# Minibinder designs against a MOSC domain-containing protein

The target was a MOSC domain-containing protein from Alphaproteobacteria.

Target sequence: MLLIMVNMVHQRGKLIGIAIAPKRHAKMKCQDTALVSPECGISGDSRGKRKKRQVTILFEDDWSDVCSDLGESLHWTARRANFLVGGGVRAPQIIGTILVINNLLLRVNGETDPCAVMDYSRMGLQKALMSDWRGGVCCTVIEGGSASIGDIVTLK

Starting binder sequence: MSDEEKSRIAEILYDIVAPNSEIAQQEGDTEEAEIRDMIIDQSMYLLLLLGKINKRAKELLEKYDE

Predicted complex (target, then binder):
């Protein structure tokens, strides 16, 4: 009973940020909603046809730990992720985890590898992102839908 | 390296990044697409570094974000 209740409780978070890059490496553009499809990922995002990483998700507490290690308060879009999830949920570190937002279903494929361009934003950022999948996860869109800031994110 | 040479390198890097980013946006998961990603990423990184010390590189980076 308690184990089942604990598993159900800690699997819910809240979508608190949405961003796209309209071109590779262009300035991230924050927005309040996302229309997501299996064909194109997030509408307007530059990486959406890449099935292995159509949507990238950063977790607020993981990002806070990265910033704490660097001694700085970097905006989460410095990671260049699409979704920021808060509410106490961290990266699940389990390939195949399903994130559910309304009708939208996203499957985790692995951690989002930090690249050398991260160090342009802040020297040491690439290394700081490597521990415990705290640089976030990359996902494939299994079922399309819409997501808005404030929506509940359920990890299954 | 002279300012003129830095500016020429910046132009070359921009001409790699911009059109290949358009192509990559429409590509799926192929080996060619992954190699294009690597070329775009490395070229952009070099252009970003040049932007710290070269006026033309900085102008090209601003143009890219428009």
């Amino acid at each position: 009973m308690l184990l089942i209740m604990v598993n159900m409780v800690h699997q819910r978070g809240k979508l608190i940020g949405i961003a796209i890059a309209p071109k590779r490496h262009a300035k991230m553009k924050c927005q309040d909603t996302a229309l997501v499809s299996p064909e194109c990922g997030i509408s307007g995002d530059s990486r959406g046809k890449r099935k292995k990483r159509q949507v990238t998700i950063l977790f607020e507490d993981d990002w806070s730990d990265v910033c704490s290690d660097l001694g700085e308060s970097l905006h989460w879009t410095a990671r260049r992720a699409n979704f920021l999830v808060g509410g106490g949920v961290r990266a699940p570190q389990i390939i195949g985890t399903i994130l559910v937002i309304n009708n939208l279903l996203l499957r985790v494929n692995g951690e989002t590898d930090p690249c050398a361009v991260m160090d342009y934003s802040r020297m040491g950022l690439q290394k700081a992102l490597m521990s415990d999948w705290r640089g976030g996860v990359c996902c494939t869109v299994i079922e399309g839908g819409s997501a808005s800031i404030g929506d509940i994110v359920t990890l299954k | 390296m002279s300012d003129e040479e830095k500016s020429r390198i910046a132009e070359i890097l921009y001409d790699i990044v911009a059109p290949n980013s358009e192509i990559a946006q429409q590509e799926g998961d192929t080996e060619e697409a992954e190699i294009r990603d690597m070329i775009i990423d490395q070229s952009m990184y070099l252009l970003l570094l040049l932007g710290k010390i070269n006026k033309r590189a900085k102008e090209l980076l601003e143009k890219y974000d428009e």

All structures were predicted, and every binding outcome was computed from their interfaces rather than measured.

## Design 1: S2T and I40V

Binder Ser2 had no steady target contact, while Ile40, in helix 2, grazed target Arg24 and His25. The design ranked higher and became the parent sequence.

Thr2 remained uninvolved, but Val40 settled against target Arg24. Binder Glu34 and Asp37 gained salt bridges to target Arg53, although Glu27 lost its bonds to Arg50. The smaller valine may have allowed a better fit, but its effect was not isolated.

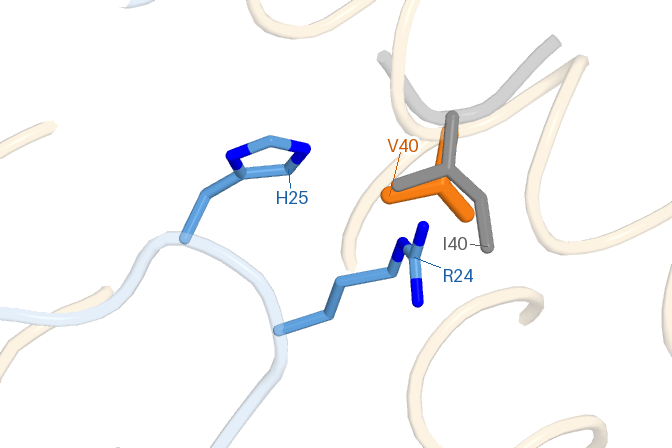
I40V beside target Arg24 and His25, with the old side chain gray, the new one orange and target residues blue. Throughout, dashed lines are the polar contacts of just the one model drawn; some don't hold up in repeat predictions, and the text doesn't count them.

## Design 2: E34A and Y64P

Binder Glu34 formed a salt bridge with target Arg53. Tyr64, in helix 3, touched target Lys23 and Ala26 and hydrogen-bonded with Lys23 and the Arg24 backbone. The pair was predicted to be very harmful and was dropped.

No reliable complex emerged. Alanine removed a charge, while proline removed the phenol and could have distorted the helix.

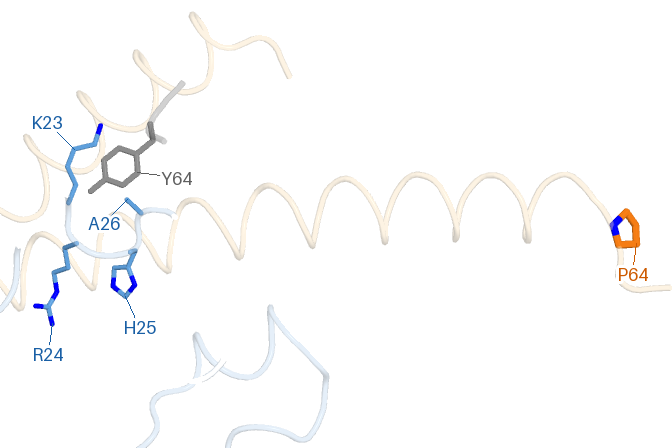
Y64P, laid onto the parent's pose, near target Lys23, Arg24, His25 and Ala26.

## Design 3: Q25D and K58A

Binder Gln25, in helix 1, hydrogen-bonded to the target's Pro22 backbone and touched Ser46. Lys58, in helix 3, had no steady partner. These changes were expected to enhance affinity, giving a new parent sequence.

Asp25 lay against target Lys23 and hydrogen-bonded to the Arg24 backbone, while Ala58 stayed uninvolved. Binder Glu27 regained its bonds to target Arg50, though the Glu34 bridge and Val40 packing faded. Both changes made the binder more negative, which plausibly suited this basic loop.

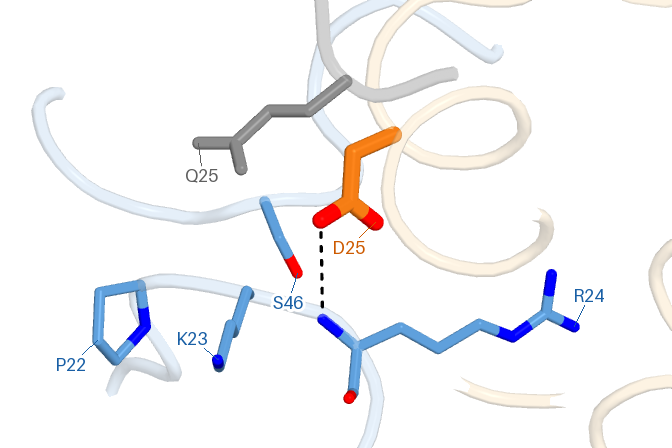
Q25D near target Pro22, Lys23, Arg24 and Ser46.

## Design 4: D25G and E27Q

Binder Asp25 engaged target Lys23 and Arg24, and Glu27, in the following loop, held Arg50 through a salt bridge and a backbone hydrogen bond. The design was predicted to bind worse, so the parent stayed.

Gly25 only brushed target Ser46 and Lys49. Gln27 kept the backbone bond but lost the bridge, and binder Asp29 released target Lys52. Removing acids from a basic site was the likely cost.

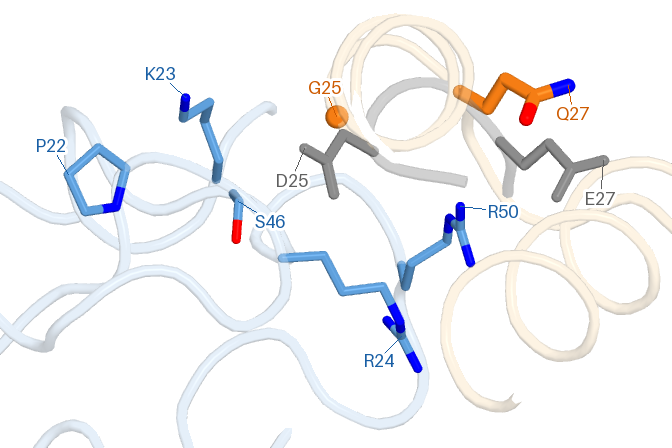
D25G and E27Q near target Lys23, Arg24, Ser46 and Arg50.

## Design 5: D41S and Y45N

In binder helix 2, Asp41 bonded to target Arg24 and His25 and touched Cys115, while Tyr45 covered Ala116, Val117, Asp119 and Tyr120. The result ranked far lower and was discarded.

Its placement was uncertain. Serine lacked the charge for Arg24, and asparagine probably could not cover the largely nonpolar helical patch.

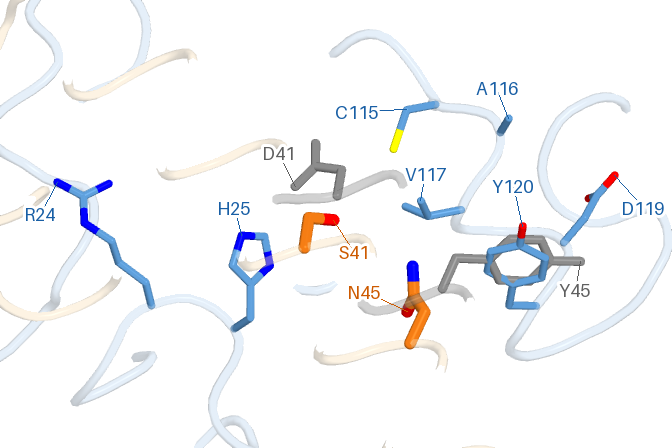
Y45N and D41S with target Arg24, His25, Cys115, Val117 and Tyr120.

## Design 6: Q42Y and Y64F

Binder Gln42, in helix 2, made no lasting contact, whereas Tyr64 lay along target Lys23 through His25 and hydrogen-bonded to the Arg24 backbone. A large reduction in affinity was expected, and neither change was kept.

The binder could not be placed reliably. Phenylalanine lacked the hydroxyl that probably bonded to Arg24, although the bulky Tyr42 could also have interfered.

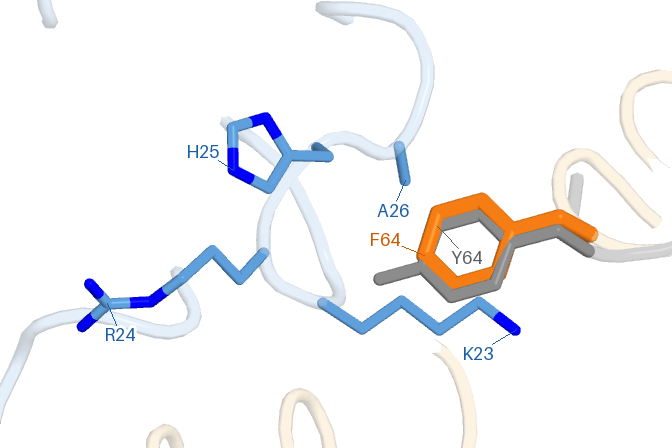
Y64F beside target Lys23, Arg24, His25 and Ala26.

## Design 7: E27D and Y45H

Binder Glu27 paired with target Arg50, and Tyr45 rested on the helix around Val117. Predicted to bind much worse, this design did not replace the parent.

No dependable pose was found. Aspartate may have been too short to reach Arg50, or histidine too small and polar for the patch.

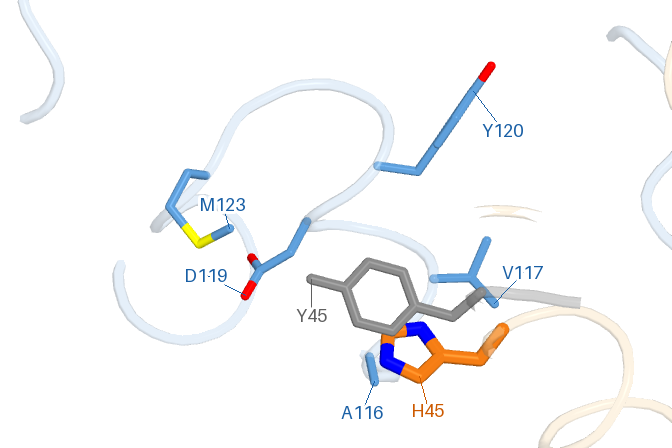
Y45H near target Ala116, Val117, Asp119, Tyr120 and Met123.

## Design 8: G28E and V40D

The backbone of binder loop residue Gly28 hydrogen-bonded to target Arg50, while Val40 skimmed Arg24 and His25. Together the changes were predicted to be strongly harmful and were set aside.

The complex was poorly defined, so extra negative charge was not enough. The loop may have needed a backbone shape that glycine adopts most easily.

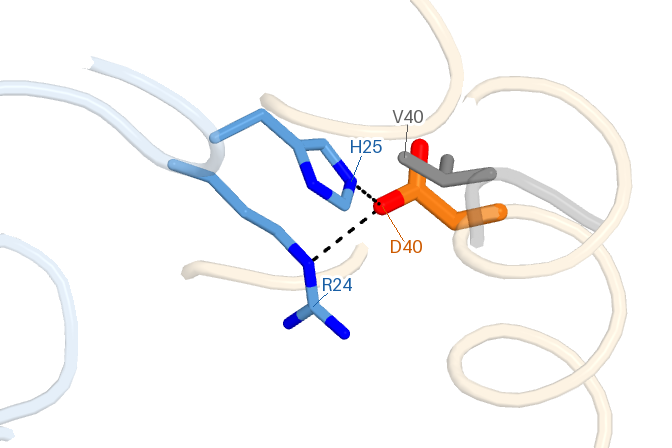
V40D beside target Arg24 and His25.

## Design 9: G28Y and V40Q

Binder Gly28, bonded to target Arg50, and Val40, at the edge of Arg24 and His25, received neutral replacements here. The design ranked far below the parent, which was retained.

Again the pose was unreliable. Designs 8 and 9 both removed the glycine and made position 40 polar, so either could have explained the losses.

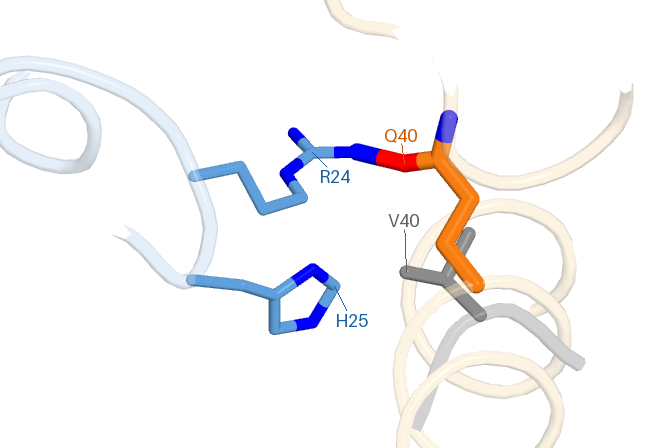
V40Q beside target Arg24 and His25.

## Design 10: E27L and L49A

Binder Glu27 gripped target Arg50, and Leu49, in helix 2, lightly touched Tyr120. The pair was expected to reduce affinity sharply and went no further.

Neither new residue held a steady contact, and binder Asp25 shifted from target Lys23 and Arg24 toward Lys49. Leucine could not pair with arginine, and alanine may have weakened the binder's own packing.

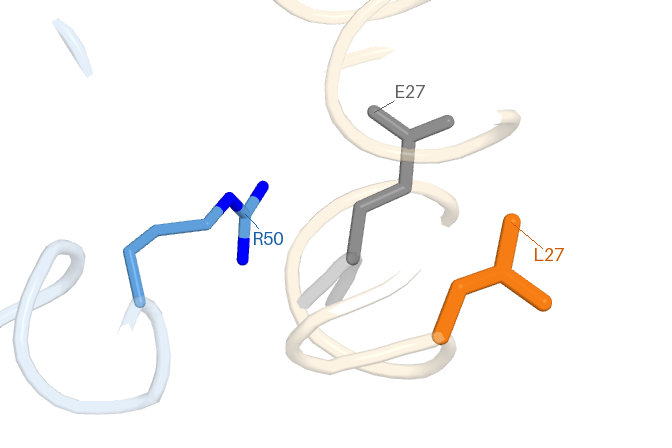
E27L near target Arg50.

## Design 11: A24F and D25E

Binder Ala24, in helix 1, touched target Arg24 and bonded to Arg50 through its backbone. Its neighbor Asp25 engaged target Lys23 and Arg24. Predicted binding was much worse, leaving the parent unchanged.

No trustworthy arrangement appeared. Phenylalanine may have crowded the target's arginines, though the longer Glu25 was also a suspect.

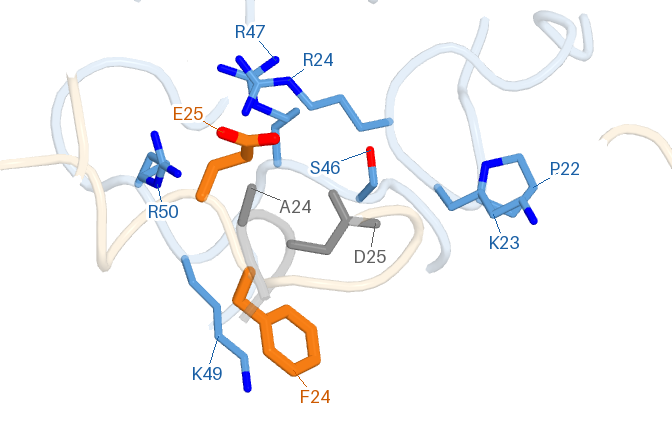
D25E and A24F, laid onto the parent's pose, near target Lys23, Arg24, Arg47 and Arg50.

## Design 12: D25E and A33S

Binder Asp25 sat against target Lys23 and bonded to Arg24, while Ala33, in helix 2, just reached Arg50. This combination ranked far lower and was not carried forward.

Glu25 kept the Arg24 backbone bond but traded Lys23 for Ser46, and Ser33 still only grazed Arg50. Binder Met44 and Leu48 lost target Val117. The longer acid may have nudged the binder out of position.

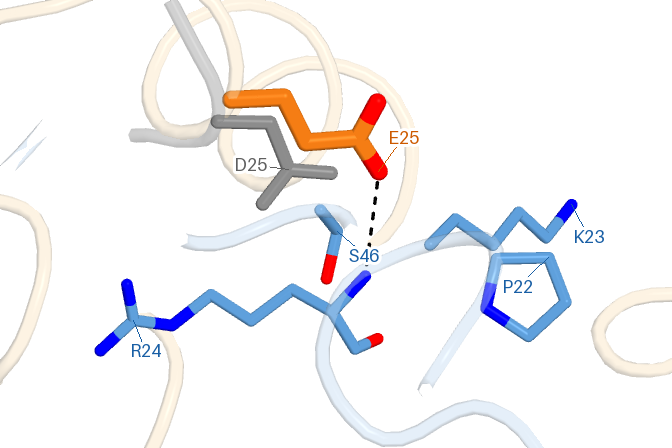
D25E near target Pro22, Lys23, Arg24 and Ser46.

## Design 13: Y45W and L48M

Binder Tyr45 spanned target Ala116, Val117, Asp119 and Tyr120, and Leu48, a helical turn away, met Val117 and Tyr120. The changes were predicted to be very harmful, so the parent stood.

Trp45 retained only Val117, and Met48 only Tyr120. Binder Asp29 and Asp41 also lost target Lys52 and Cys115, respectively. The patch apparently required a matching shape as well as hydrophobicity.

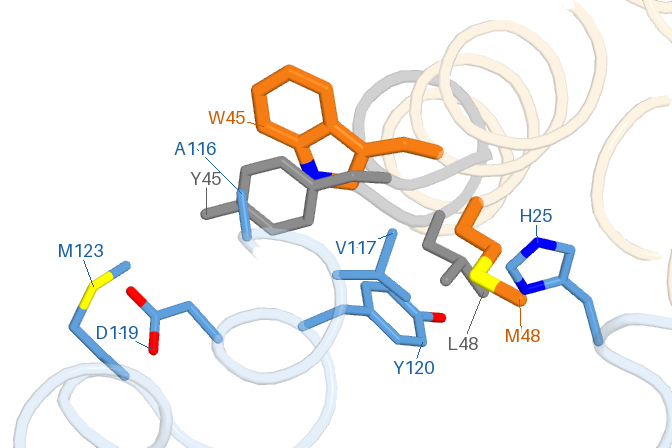
Y45W and L48M near target Ala116, Val117, Asp119 and Tyr120.

## Design 14: E34D and M38K

Neither Glu34 nor Met38, both in binder helix 2, had a steady target contact in the parent. The pair was predicted to be helpful, and this design became the parent sequence.

Asp34 brushed target Arg50, Lys38 found no steady partner, and binder Ala24 stopped packing against target Arg24. These contacts did not explain the gain.

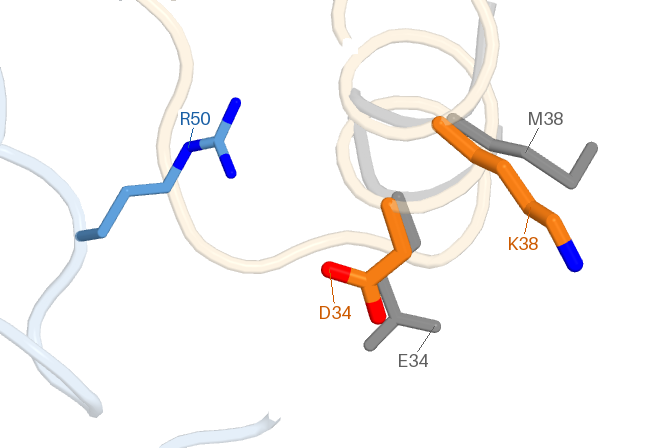
E34D and M38K with target Arg50.

## Design 15: I9L and V17I

Ile9 and Val17, in binder helix 1, made no lasting target contact. The design was predicted to bind worse and was dropped.

The replacements also stayed clear of the target. Binder Asp34 gained a bridge to target Arg50, but Glu27 lost its Arg50 bonds and Asp25 its Arg24 bond. Altered packing within the binder may have shifted these residues.

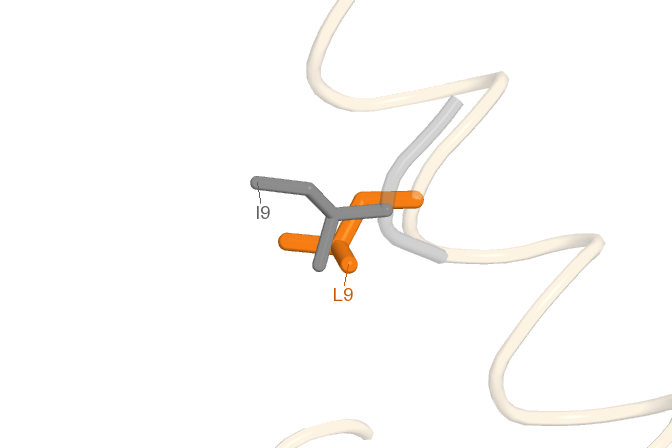
I9L, with no target residue close enough to be drawn.

## Design 16: D25S and M44L

Binder Asp25 contacted target Lys23 and Arg24, while Met44, in helix 2, touched His25 and Val117. Affinity was expected to fall steeply, and the parent was kept.

Ser25 only skimmed target Arg24 and Ser46, and Leu44 reached His25 but not Val117. Salt bridges from binder Asp37 to target Arg47 and from Asp41 to Arg24 disappeared. Lost charge and shorter reach probably loosened the fit.

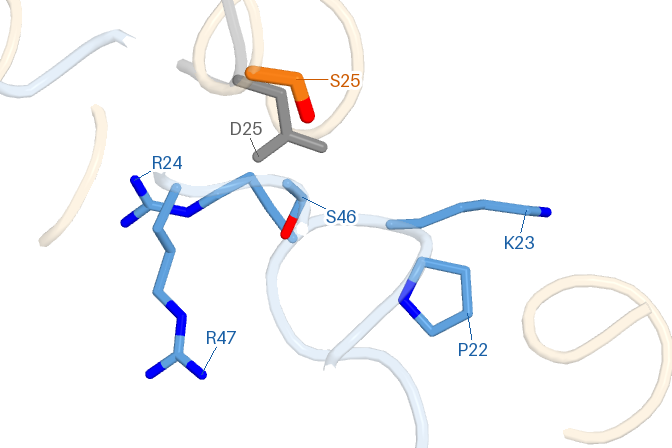
D25S near target Lys23, Arg24, Ser46 and Arg47.

## The resulting binder

Design 14 was the best overall, ranking far higher than the start with a confidently predicted interface. It carried S2T, Q25D, E34D, M38K, I40V and K58A.

Final binder sequence: MTDEEKSRIAEILYDIVAPNSEIADQEGDTEEADIRDKIVDQSMYLLLLLGKINKRAAELLEKYDE

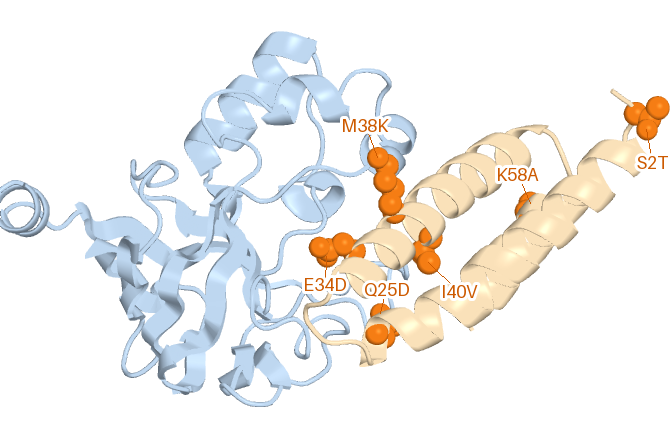
The final complex, with the target pale blue, the binder pale orange and changed side chains as orange spheres.

## What the predictions favored

The predictions favored well-placed acids facing the target's basic loops: binder Asp25 at Lys23 and Arg24, Glu27 at Arg50, Asp29 along Arg50 through Lys52, Asp37 among Arg24, Arg47 and Arg50, and Asp41 at Arg24 and His25. Binder Ala24 and Gly28 added backbone bonds to target Arg50.

The target's Val117 and Tyr120 patch suited the nonpolar surfaces of binder Met44, Tyr45 and Leu48, with Lys52 alongside. Binder Tyr64 and Asp65 hydrogen-bonded to the target backbone between Lys23 and Lys27.

Because changes came in pairs, individual preferences remained inferences. The predictions argued against neutralizing or resizing the binder's acids at 25 and 27, enlarging Ala24 or Gly28, making position 40 polar, or replacing Tyr45 or Tyr64, even with another aromatic residue.